Fitting a minibinder to shikimate kinase

A surface that mixes charged side chains, exposed backbone and hydrophobic patches poses several chemical problems at once. A binder has to cover the nonpolar parts while finding partners for the polar groups that it takes out of water. The surface here belongs to a shikimate kinase from Planctomycetota, and the binder is a helical miniprotein of 68 residues. All structures and effects on binding described below come from computed models of the complex, not from measurements.

Target sequence: MSVFLIGYRGSGKSTVGRRLADRLWQTFLDSDELIVKQAGMTIKAIFEAEGEVGFRDRETLVVRELAMLDEQVVALGGGAVLREENRKAIHDRGHKVIYLRCEPEELHRRIQGDPATAANRPALSTLGGGIEEVRAKLAEREPIYRATMSAELDVTNLSPEDATVYIARML

Starting binder: QKFTPEELYEMFEEEIKKMLKELNLEGDMVDYLLDFFDDEFQEFVKENPEATEEQFEKFIAKIKKEFQ

Folding the sequences together gives this model.
């Protein structure tokens, strides 16, 4: 059994994933990095030679390989859950899929790299450009995350360290 | 000139869009590349919370080298 982390950009998949792997004495893997590494090609080269479809096919191959491993902590890239066959490959192996859920306003802030807690942010910080894009994209992806997840953790008001502890207790 | 994290993100998003425009790709791949380079952008802003244009240009050169 491995732990897969899913969630939108800014939810902390990689940061939490690395900390969780360290805590569990397991290896951390990132599906997006593996796509490039296994292809032996740059992202540009993949797209030029094989297009978007070729990239998605390589993503599916990586997901299949990750699903065959045990005792790993995996951060799944945002596209990895879009294909039903990828979701099925993970589920058929009985892995834990933890959705790192975060409110759109906090995601928007984290995407920009601002340090914050929800208690310390004035409402004006949520009025920055791009928040409506985050809301729209998250609403589009939320049903897929929920269809894929085994459990969720609301990380809106959690540090990466606290999120890691909560997830470890859920395993 | 120094830039805020919000300004740096807008500049970063524009560079990602330029990189994809060169490839004439179908679909919404801007989000994918933003996701792919998100950790590197977050680290850059953490290390340079008021980055200069020169610091940002060095960051983008690194991203482009990885992309290319």
């Amino acid at each position: 059994m491995s732990v897969f982390l899913i969630g939108y950009r800014g939810s902390g998949k990689s940061t939490v994933g690395r900390r969780l792997a360290d805590r569990l004495w397991q290896t951390f893997l990132d599906s997006d990095e593996l796509i490039v590494k296994q292809a032996g090609m740059t992202i540009k080269a993949i797209f030029e030679a094989e297009g978007e479809v070729g990239f998605r096919d390589r993503e599916t191959l990586v997901v299949r390989e990750l699903a065959m491993l045990d005792e790993q902590v995996v951060a799944l890239g945002g596209g990895a859950v879009l294909r039903e066959e990828n979701r099925k490959a993970i589920h058929d192996r009985g892995h834990k899929v933890i959705y790192l859920r975060c409110e759109p306003e906090e995601l928007h802030r984290r995407i920009q790299g601002d340090p914050a807690t929800a208690a310390n942010r004035p409402a004006l910080s949520t009025l920055g450009g791009g928040i409506e894009e985050v809301r729209a994209k998250l609403a589009e992806r939320e049903p897929i995350y929920r269809a894929t997840m085994s459990a969720e953790l609301d990380v809106t008001n959690l540090s990466p360290e606290d999120a890691t502890v909560y997830i470890a207790r859920m395993l | 000139q120094k830039f805020t994290p919000e300004e740096l993100y807008e500049m970063f998003e524009e560079e990602i869009k330029k990189m994809l425009k060169e490839l004439n790709l179908e679909g919404d791949m801007v989000d994918y590349l933003l996701d792919f380079f998100d950790d590197e952008f977050q680290e850059f802003v953490k290390e340079n919370p008021e980055a200069t244009e020169e610091q940002f240009e060095k960051f983008i050169a690194k991203i482009k080298k990885e992309f290319q």

In the starting model, binder Leu23, Leu25, Met29, Tyr32, Leu33, Phe36 and Phe67 gather around a patch formed by target Val36, Ile43, Phe47 and Phe55. Binder Asp28, Asp31 and Asp35 face a basic region containing target Arg9 and Lys137. Binder Tyr9, Phe41, Gln42 and Val45 lie along target residues 110 to 113, where a helix ends. Each mutant is compared with its parent, the best design up to that point.

Mutant 1. The pair E6A and D38E is predicted to boost binding. In the binder's first helix, Ala6 gives up most of the contact that glutamate makes with target Gln112. In the second, Glu38 still rests against target Arg9 and adds a hydrogen bond to the backbone of target Gly10. Its extra methylene plausibly supplies the reach, although neither mutation is tested alone. Both pass into the new parent.

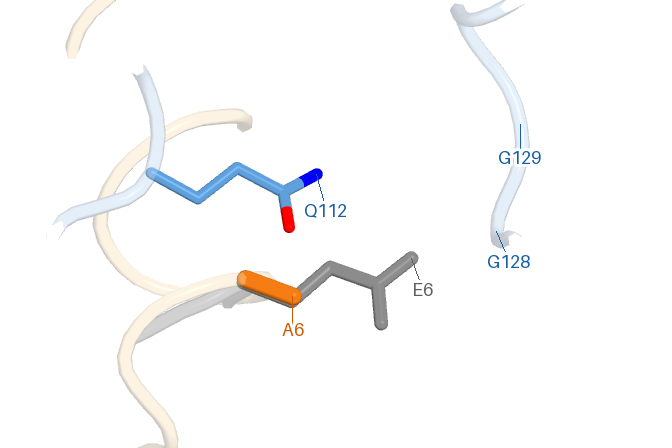
E6A near target Gln112, Gly128 and Gly129, with the old side chain in gray, the new one in orange and target residues in blue. These views use one predicted model apiece and draw its polar contacts as dashes; the text counts only contacts that most of the models share.

Mutant 2. With M29R and D39H, the design comes out far behind in the prediction. In the parent, Met29 lies against target Phe47 and Glu52, and Asp39 hydrogen-bonds to target Ser14. The mutant cannot be placed reliably on the target, so its contacts are unknown. A charge forced against the phenylalanine ring may be costly, but the histidine could also contribute.

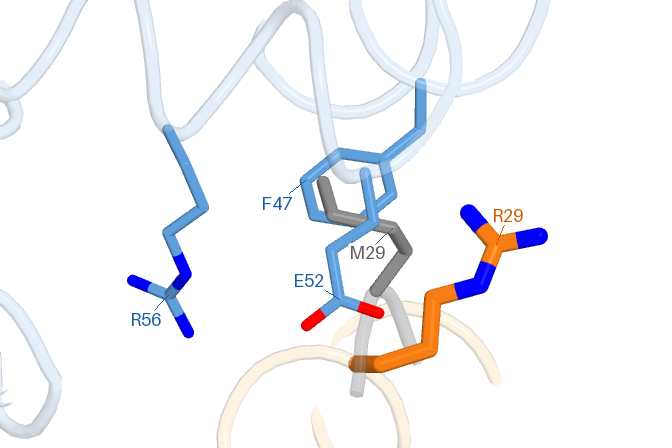
M29R with target Phe47, Glu52 and Arg56.

Mutant 3. Combining E22W with E66S is predicted to diminish binding. Binder position 22 has no consistent contact with the target in either form, and position 66, in the third helix, only grazes target Thr42. Binder Leu23 loses touch with target Lys44, but the contacts offer no clear explanation.

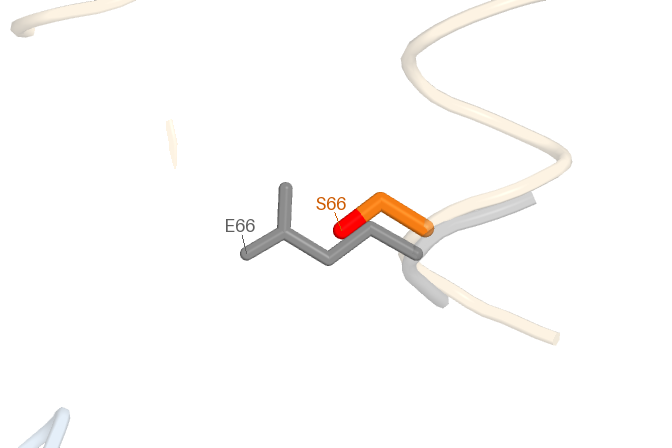
E66S, with no target residue near enough to be drawn.

Mutant 4. The single mutation Y32W comes out ahead in the prediction. Binder Tyr32, in the second helix, hydrogen-bonds to target Asp32 and sits against both that residue and target Phe55. Tryptophan preserves these interactions and also reaches target Ile43 and Phe47. The indole probably suits this spot because it offers more nonpolar surface while retaining a hydrogen-bond donor. Nearby, binder Leu20 now meets target Phe47, and binder Asp35 switches its salt bridge from target Arg9 to Lys13. This mutant becomes the parent.

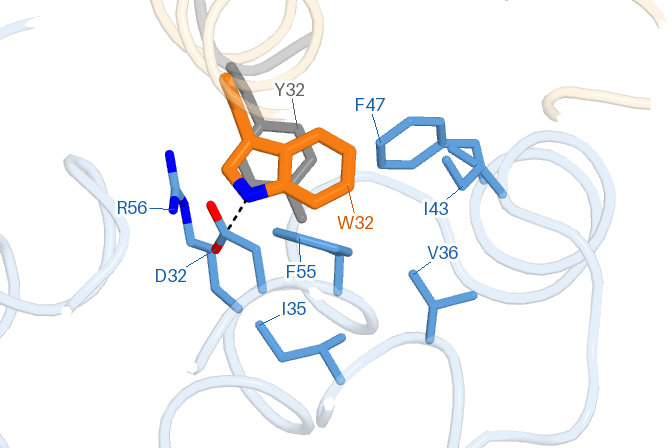
Y32W among target Asp32, Val36, Ile43, Phe47 and Phe55.

Mutant 5. D28G with E38T leaves predicted binding about the same. Binder position 28, early in the second helix, loses the parent's salt bridge to target Arg141, and position 38 loses its hydrogen bond to target Gly10. Either these links are dispensable or other shifts, such as the return of binder Asp35 to target Arg9, compensate. The parent is retained.

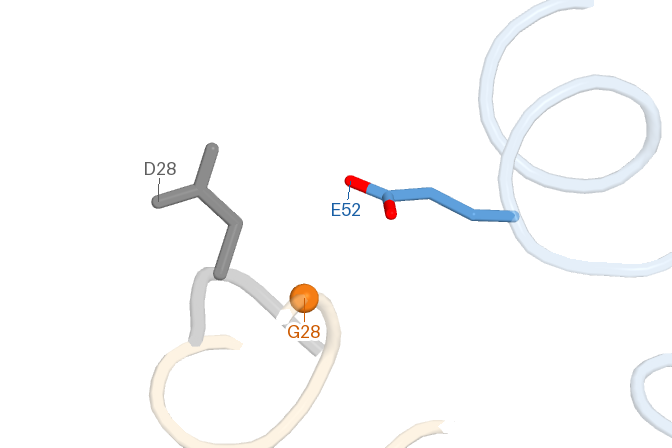
D28G beside target Glu52, with the old binder laid onto the new pose.

Mutant 6. P5A comes out level with the parent in the prediction. Binder Pro5, near the start of the first helix, only brushes target Gln112 and Asp114, and alanine is similarly peripheral. Binder Gln42 gains a hydrogen bond to the backbone of target Ile111 without evident benefit, and the mutation is not kept.

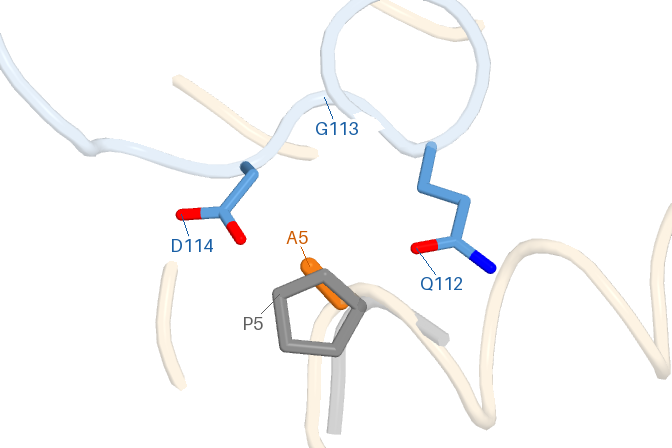
P5A near target Gln112, Gly113 and Asp114.

Mutant 7. Together, D31Q and L33M make no appreciable difference to predicted binding. Binder Asp31 forms salt bridges with target Arg9 and Lys137, whereas glutamine hydrogen-bonds to the former and rests against the latter. Binder Met33 covers target Ile43 as leucine does, now joined by binder Phe37. Both replacements seem to be adequate stand-ins, but neither is carried forward.

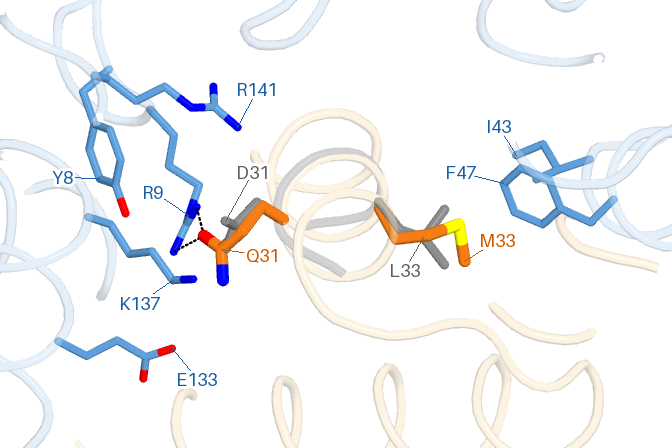
D31Q and L33M with target Arg9, Ile43, Phe47 and Lys137.

Mutant 8. With D39T, predicted binding is essentially unchanged. In this parent, Asp39 makes only glancing contact with target Ser14, and threonine has no lasting contact at all. There appears to be little to lose here, and the parent stands.

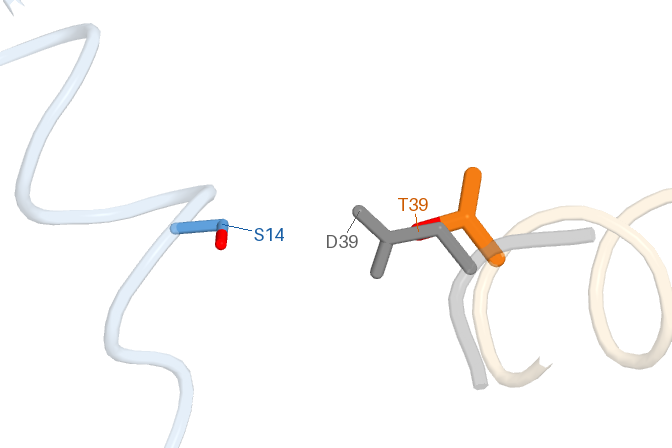
D39T beside target Ser14.

Mutant 9. D28F and F41S are predicted to diminish binding sharply. They remove the carboxylate that pairs with target Arg141 and the ring that lies against target Gln112. No dependable model of the complex emerges. A bulky nonpolar group among charges at binder position 28, lost packing at 41, or both could be responsible.

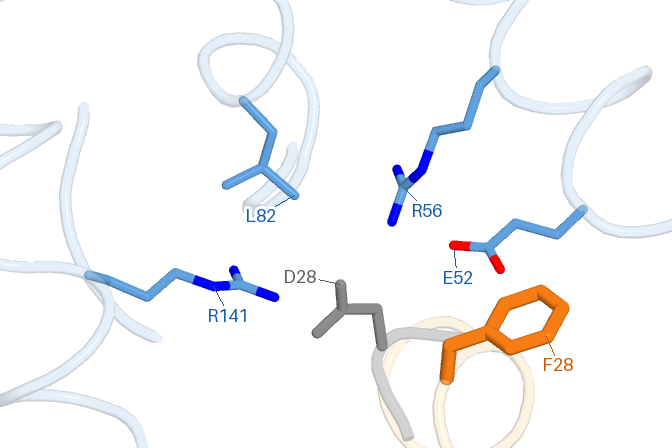
D28F with target Glu52, Arg56, Leu82 and Arg141.

Mutant 10. The combination of M29H and F41E falls far behind in the prediction. Binder His29 still meets target Phe47 and Glu52 but lacks methionine's contact with target Phe55. Binder Glu41 leaves target Gln112 for a salt bridge with target Arg9, which loses its links to binder Tyr9 and Asp31. The new ion pair may merely displace existing ones while two nonpolar side chains are sacrificed, though the cost cannot be divided between the mutations.

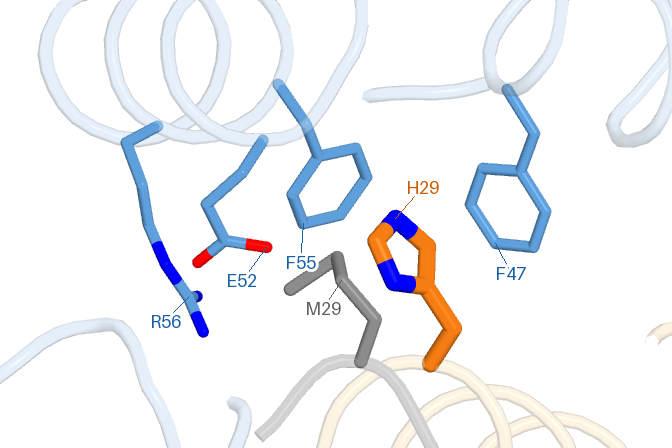
M29H with target Phe47, Glu52, Phe55 and Arg56.

Mutant 11. E13D with D31S is predicted to diminish binding. In the first helix, binder position 13 trades an awkward proximity to target Glu133 for a salt bridge with target Arg9. Binder Ser31, however, loses aspartate's bridges to target Arg9 and Lys137, and binder Phe41 comes away from target Gln112. Serine may be too short to serve as glutamine does, although its effect is not isolated.

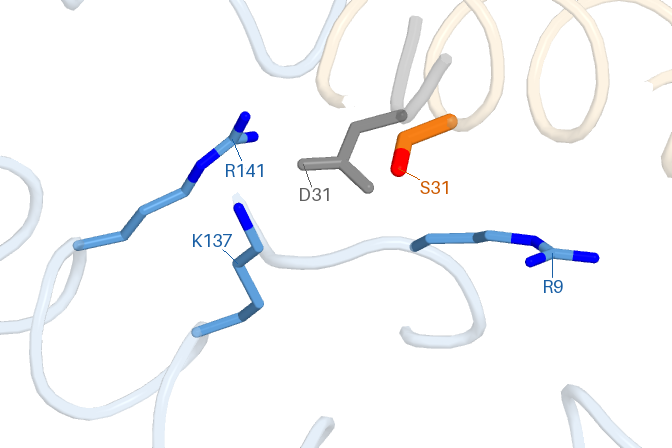
D31S near target Arg9, Lys137 and Arg141.

Mutant 12. On its own, F41D comes out behind in the prediction. The contact between the binder's ring and target Gln112 disappears, and aspartate finds no stable partner. Binder Tyr9 also loses its hold on target Arg9 and Ile111, and binder Asp31 its bridge to that arginine. Together with the serine and glutamate mutants, this suggests that a large ring at position 41 supports neighboring contacts as well as its own.

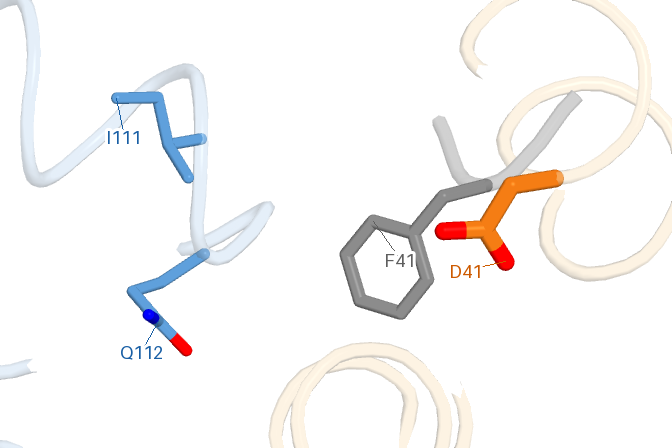
F41D beside target Ile111 and Gln112.

Mutant 13. D31Q alone ties with the parent in the prediction and is not adopted. Salt bridges to target Arg9 and Lys137 give way to hydrogen bonds with target Tyr8 and Arg9. A negative charge is apparently not required at binder position 31, perhaps because a neutral amide costs less to remove from water and still finds partners.

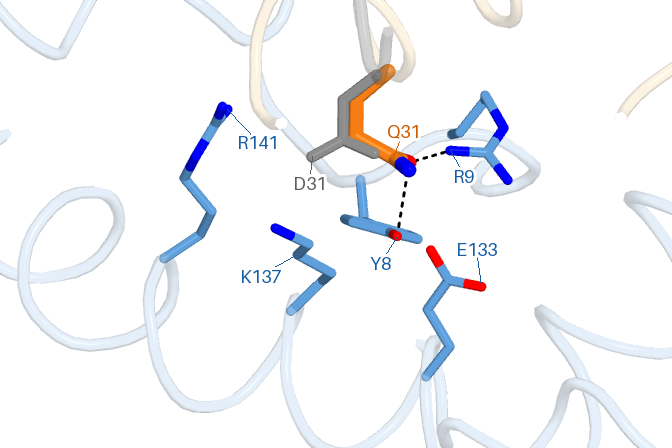
D31Q with target Tyr8, Arg9, Glu133, Lys137 and Arg141.

Mutant 14. Introducing L23P and D28I is predicted to diminish binding. Binder Leu23, late in the first helix, leans on target Phe47 and Glu48, while proline holds neither and may distort the helix. Binder Ile28 touches target Glu52 in place of the bridge to Arg141. Binder Leu20 and Met29 also part from target Phe47 and Phe55, respectively, so poorer coverage of the hydrophobic patch is a likely cause.

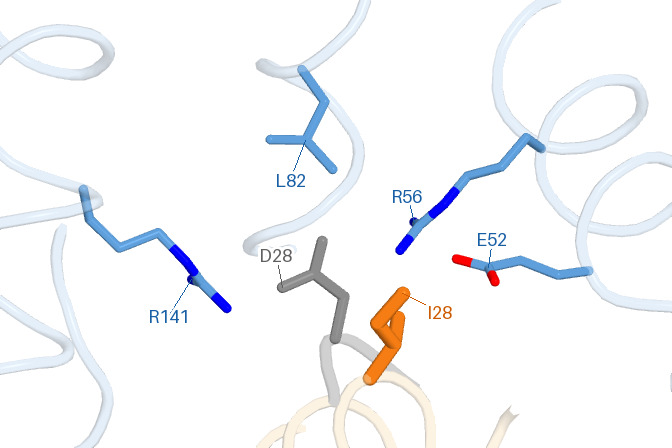
D28I with target Glu52, Arg56, Leu82 and Arg141.

Mutant 15. Introducing D35E and F41W is predicted to boost binding. Binder Glu35 keeps the salt bridge to target Lys13 and remains near the like charge of target Asp32, but now reaches target Gly77 and hydrogen-bonds to the backbone of Gly78. Binder Trp41 preserves the packing against target Gln112 and adds a hydrogen bond to the backbone of target Ile111, as does binder Gln42. Each larger side chain seems to extend an existing role, and either may account for the gain. Both enter the parent.

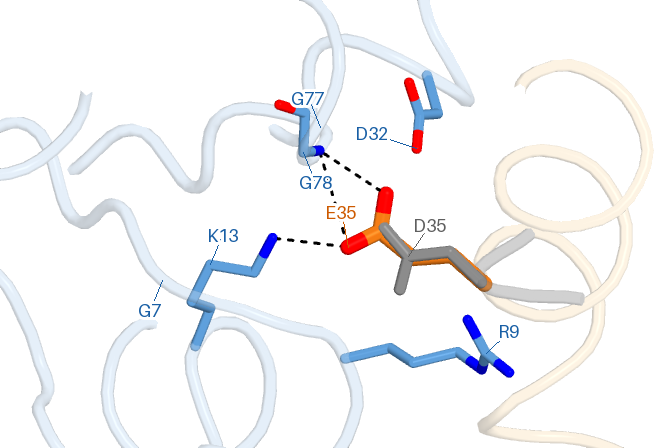
D35E among target Arg9, Lys13, Asp32, Gly77 and Gly78.

Mutant 16. Y9Q paired with D31W comes out behind in the prediction. Binder Gln9 touches target Ile111 and Gln112, as tyrosine does. Binder Trp31 lies against target Glu133 and Lys137 but cannot form aspartate's salt bridges. Binder Glu38 and Trp41 also lose their hydrogen bonds to the target backbone, and new bridges from binder Glu13 and Glu38 to target Arg9 apparently fail to compensate.

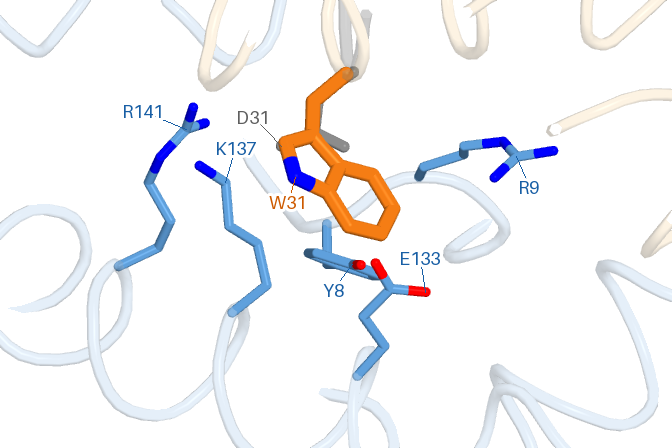
D31W with target Tyr8, Arg9, Glu133, Lys137 and Arg141.

Mutant 17. With D31Y and Q42H, predicted binding holds about steady, so the parent stays. Binder Tyr31 forfeits the salt bridges but lies against target Lys137 and hydrogen-bonds to target Glu133, whose charge would repel aspartate. That may be a fair exchange. Binder His42 keeps glutamine's hydrogen bond to the backbone of target Arg110 while losing the one to Ile111.

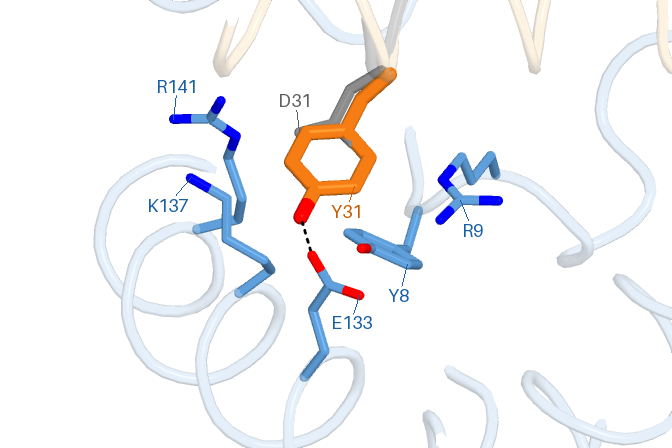
D31Y with target Tyr8, Arg9, Glu133, Lys137 and Arg141.

Mutant 18. L34G with F36I is predicted to diminish binding. Binder Gly34 scarcely reaches target Arg9, against which leucine rests. Binder Phe36 spans target Asp32, Glu33, Val36 and Ile43, whereas isoleucine retains only Asp32. Lost packing is a reasonable explanation, and glycine may also loosen the second helix, but the two mutations are not tested separately.

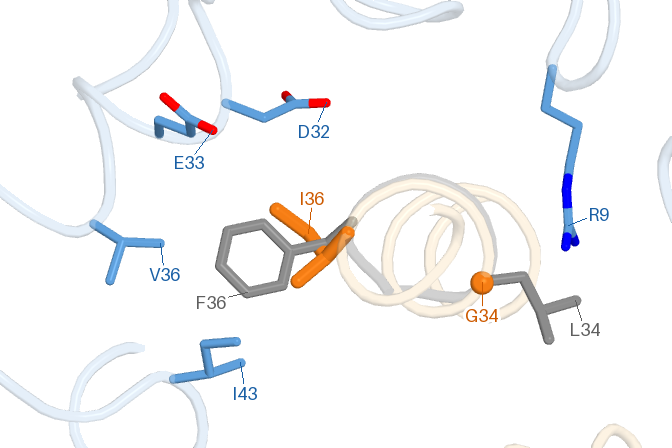
F36I and L34G with target Arg9, Asp32, Glu33, Val36 and Ile43.

The best design overall is mutant 15, which carries E6A, Y32W, D35E, D38E and F41W. It comes out far ahead of the starting binder in the prediction, and its interface is modelled with confidence.

Final binder: QKFTPAELYEMFEEEIKKMLKELNLEGDMVDWLLEFFEDEWQEFVKENPEATEEQFEKFIAKIKKEFQ

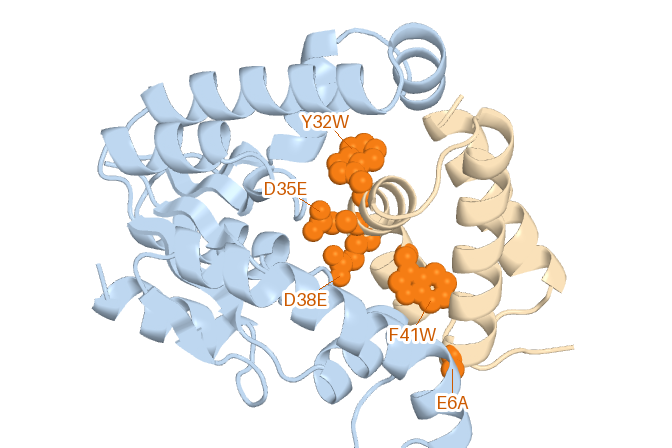
The whole final complex, with the target in pale blue, the binder in pale orange and the side chains that differ from the start as orange spheres.

The predictions favor a binder whose second helix carries most of the interface. Over target Ile43, Phe47 and Phe55, they favor broad nonpolar coverage. Binder Trp32, which also hydrogen-bonds to target Asp32, is the one improvement traced to a single mutation. Binder Leu20, Leu23, Leu25, Met29, Leu33, Phe36 and Phe67 complete the cluster, with methionine tolerated at 33. Beside target Ile111 and Gln112, binder position 41 does best with a large aromatic side chain, flanked by Tyr9 and Gln42.

In the polar region, the best model uses glutamates at binder positions 35 and 38 to reach the backbone of the target's glycine-containing loops, with Glu35 also pairing with target Lys13, though neither is shown to be essential. Binder position 31 accepts aspartate, glutamine or, alongside Q42H, tyrosine, each of which finds a polar partner. Positions 5 and 39 tolerate the single mutations tried there.

The predictions disfavor small or acidic residues at binder position 41. On the weaker evidence of paired mutations, they also disfavor polar residues at 29, bulky nonpolar ones at 28, serine or tryptophan at 31, proline at 23, glycine at 34 and a smaller side chain at 36. Extra salt bridges to target Arg9 appear in several mutants that fall behind, so they are a poor reason to give up packing or hydrogen bonds to the target backbone.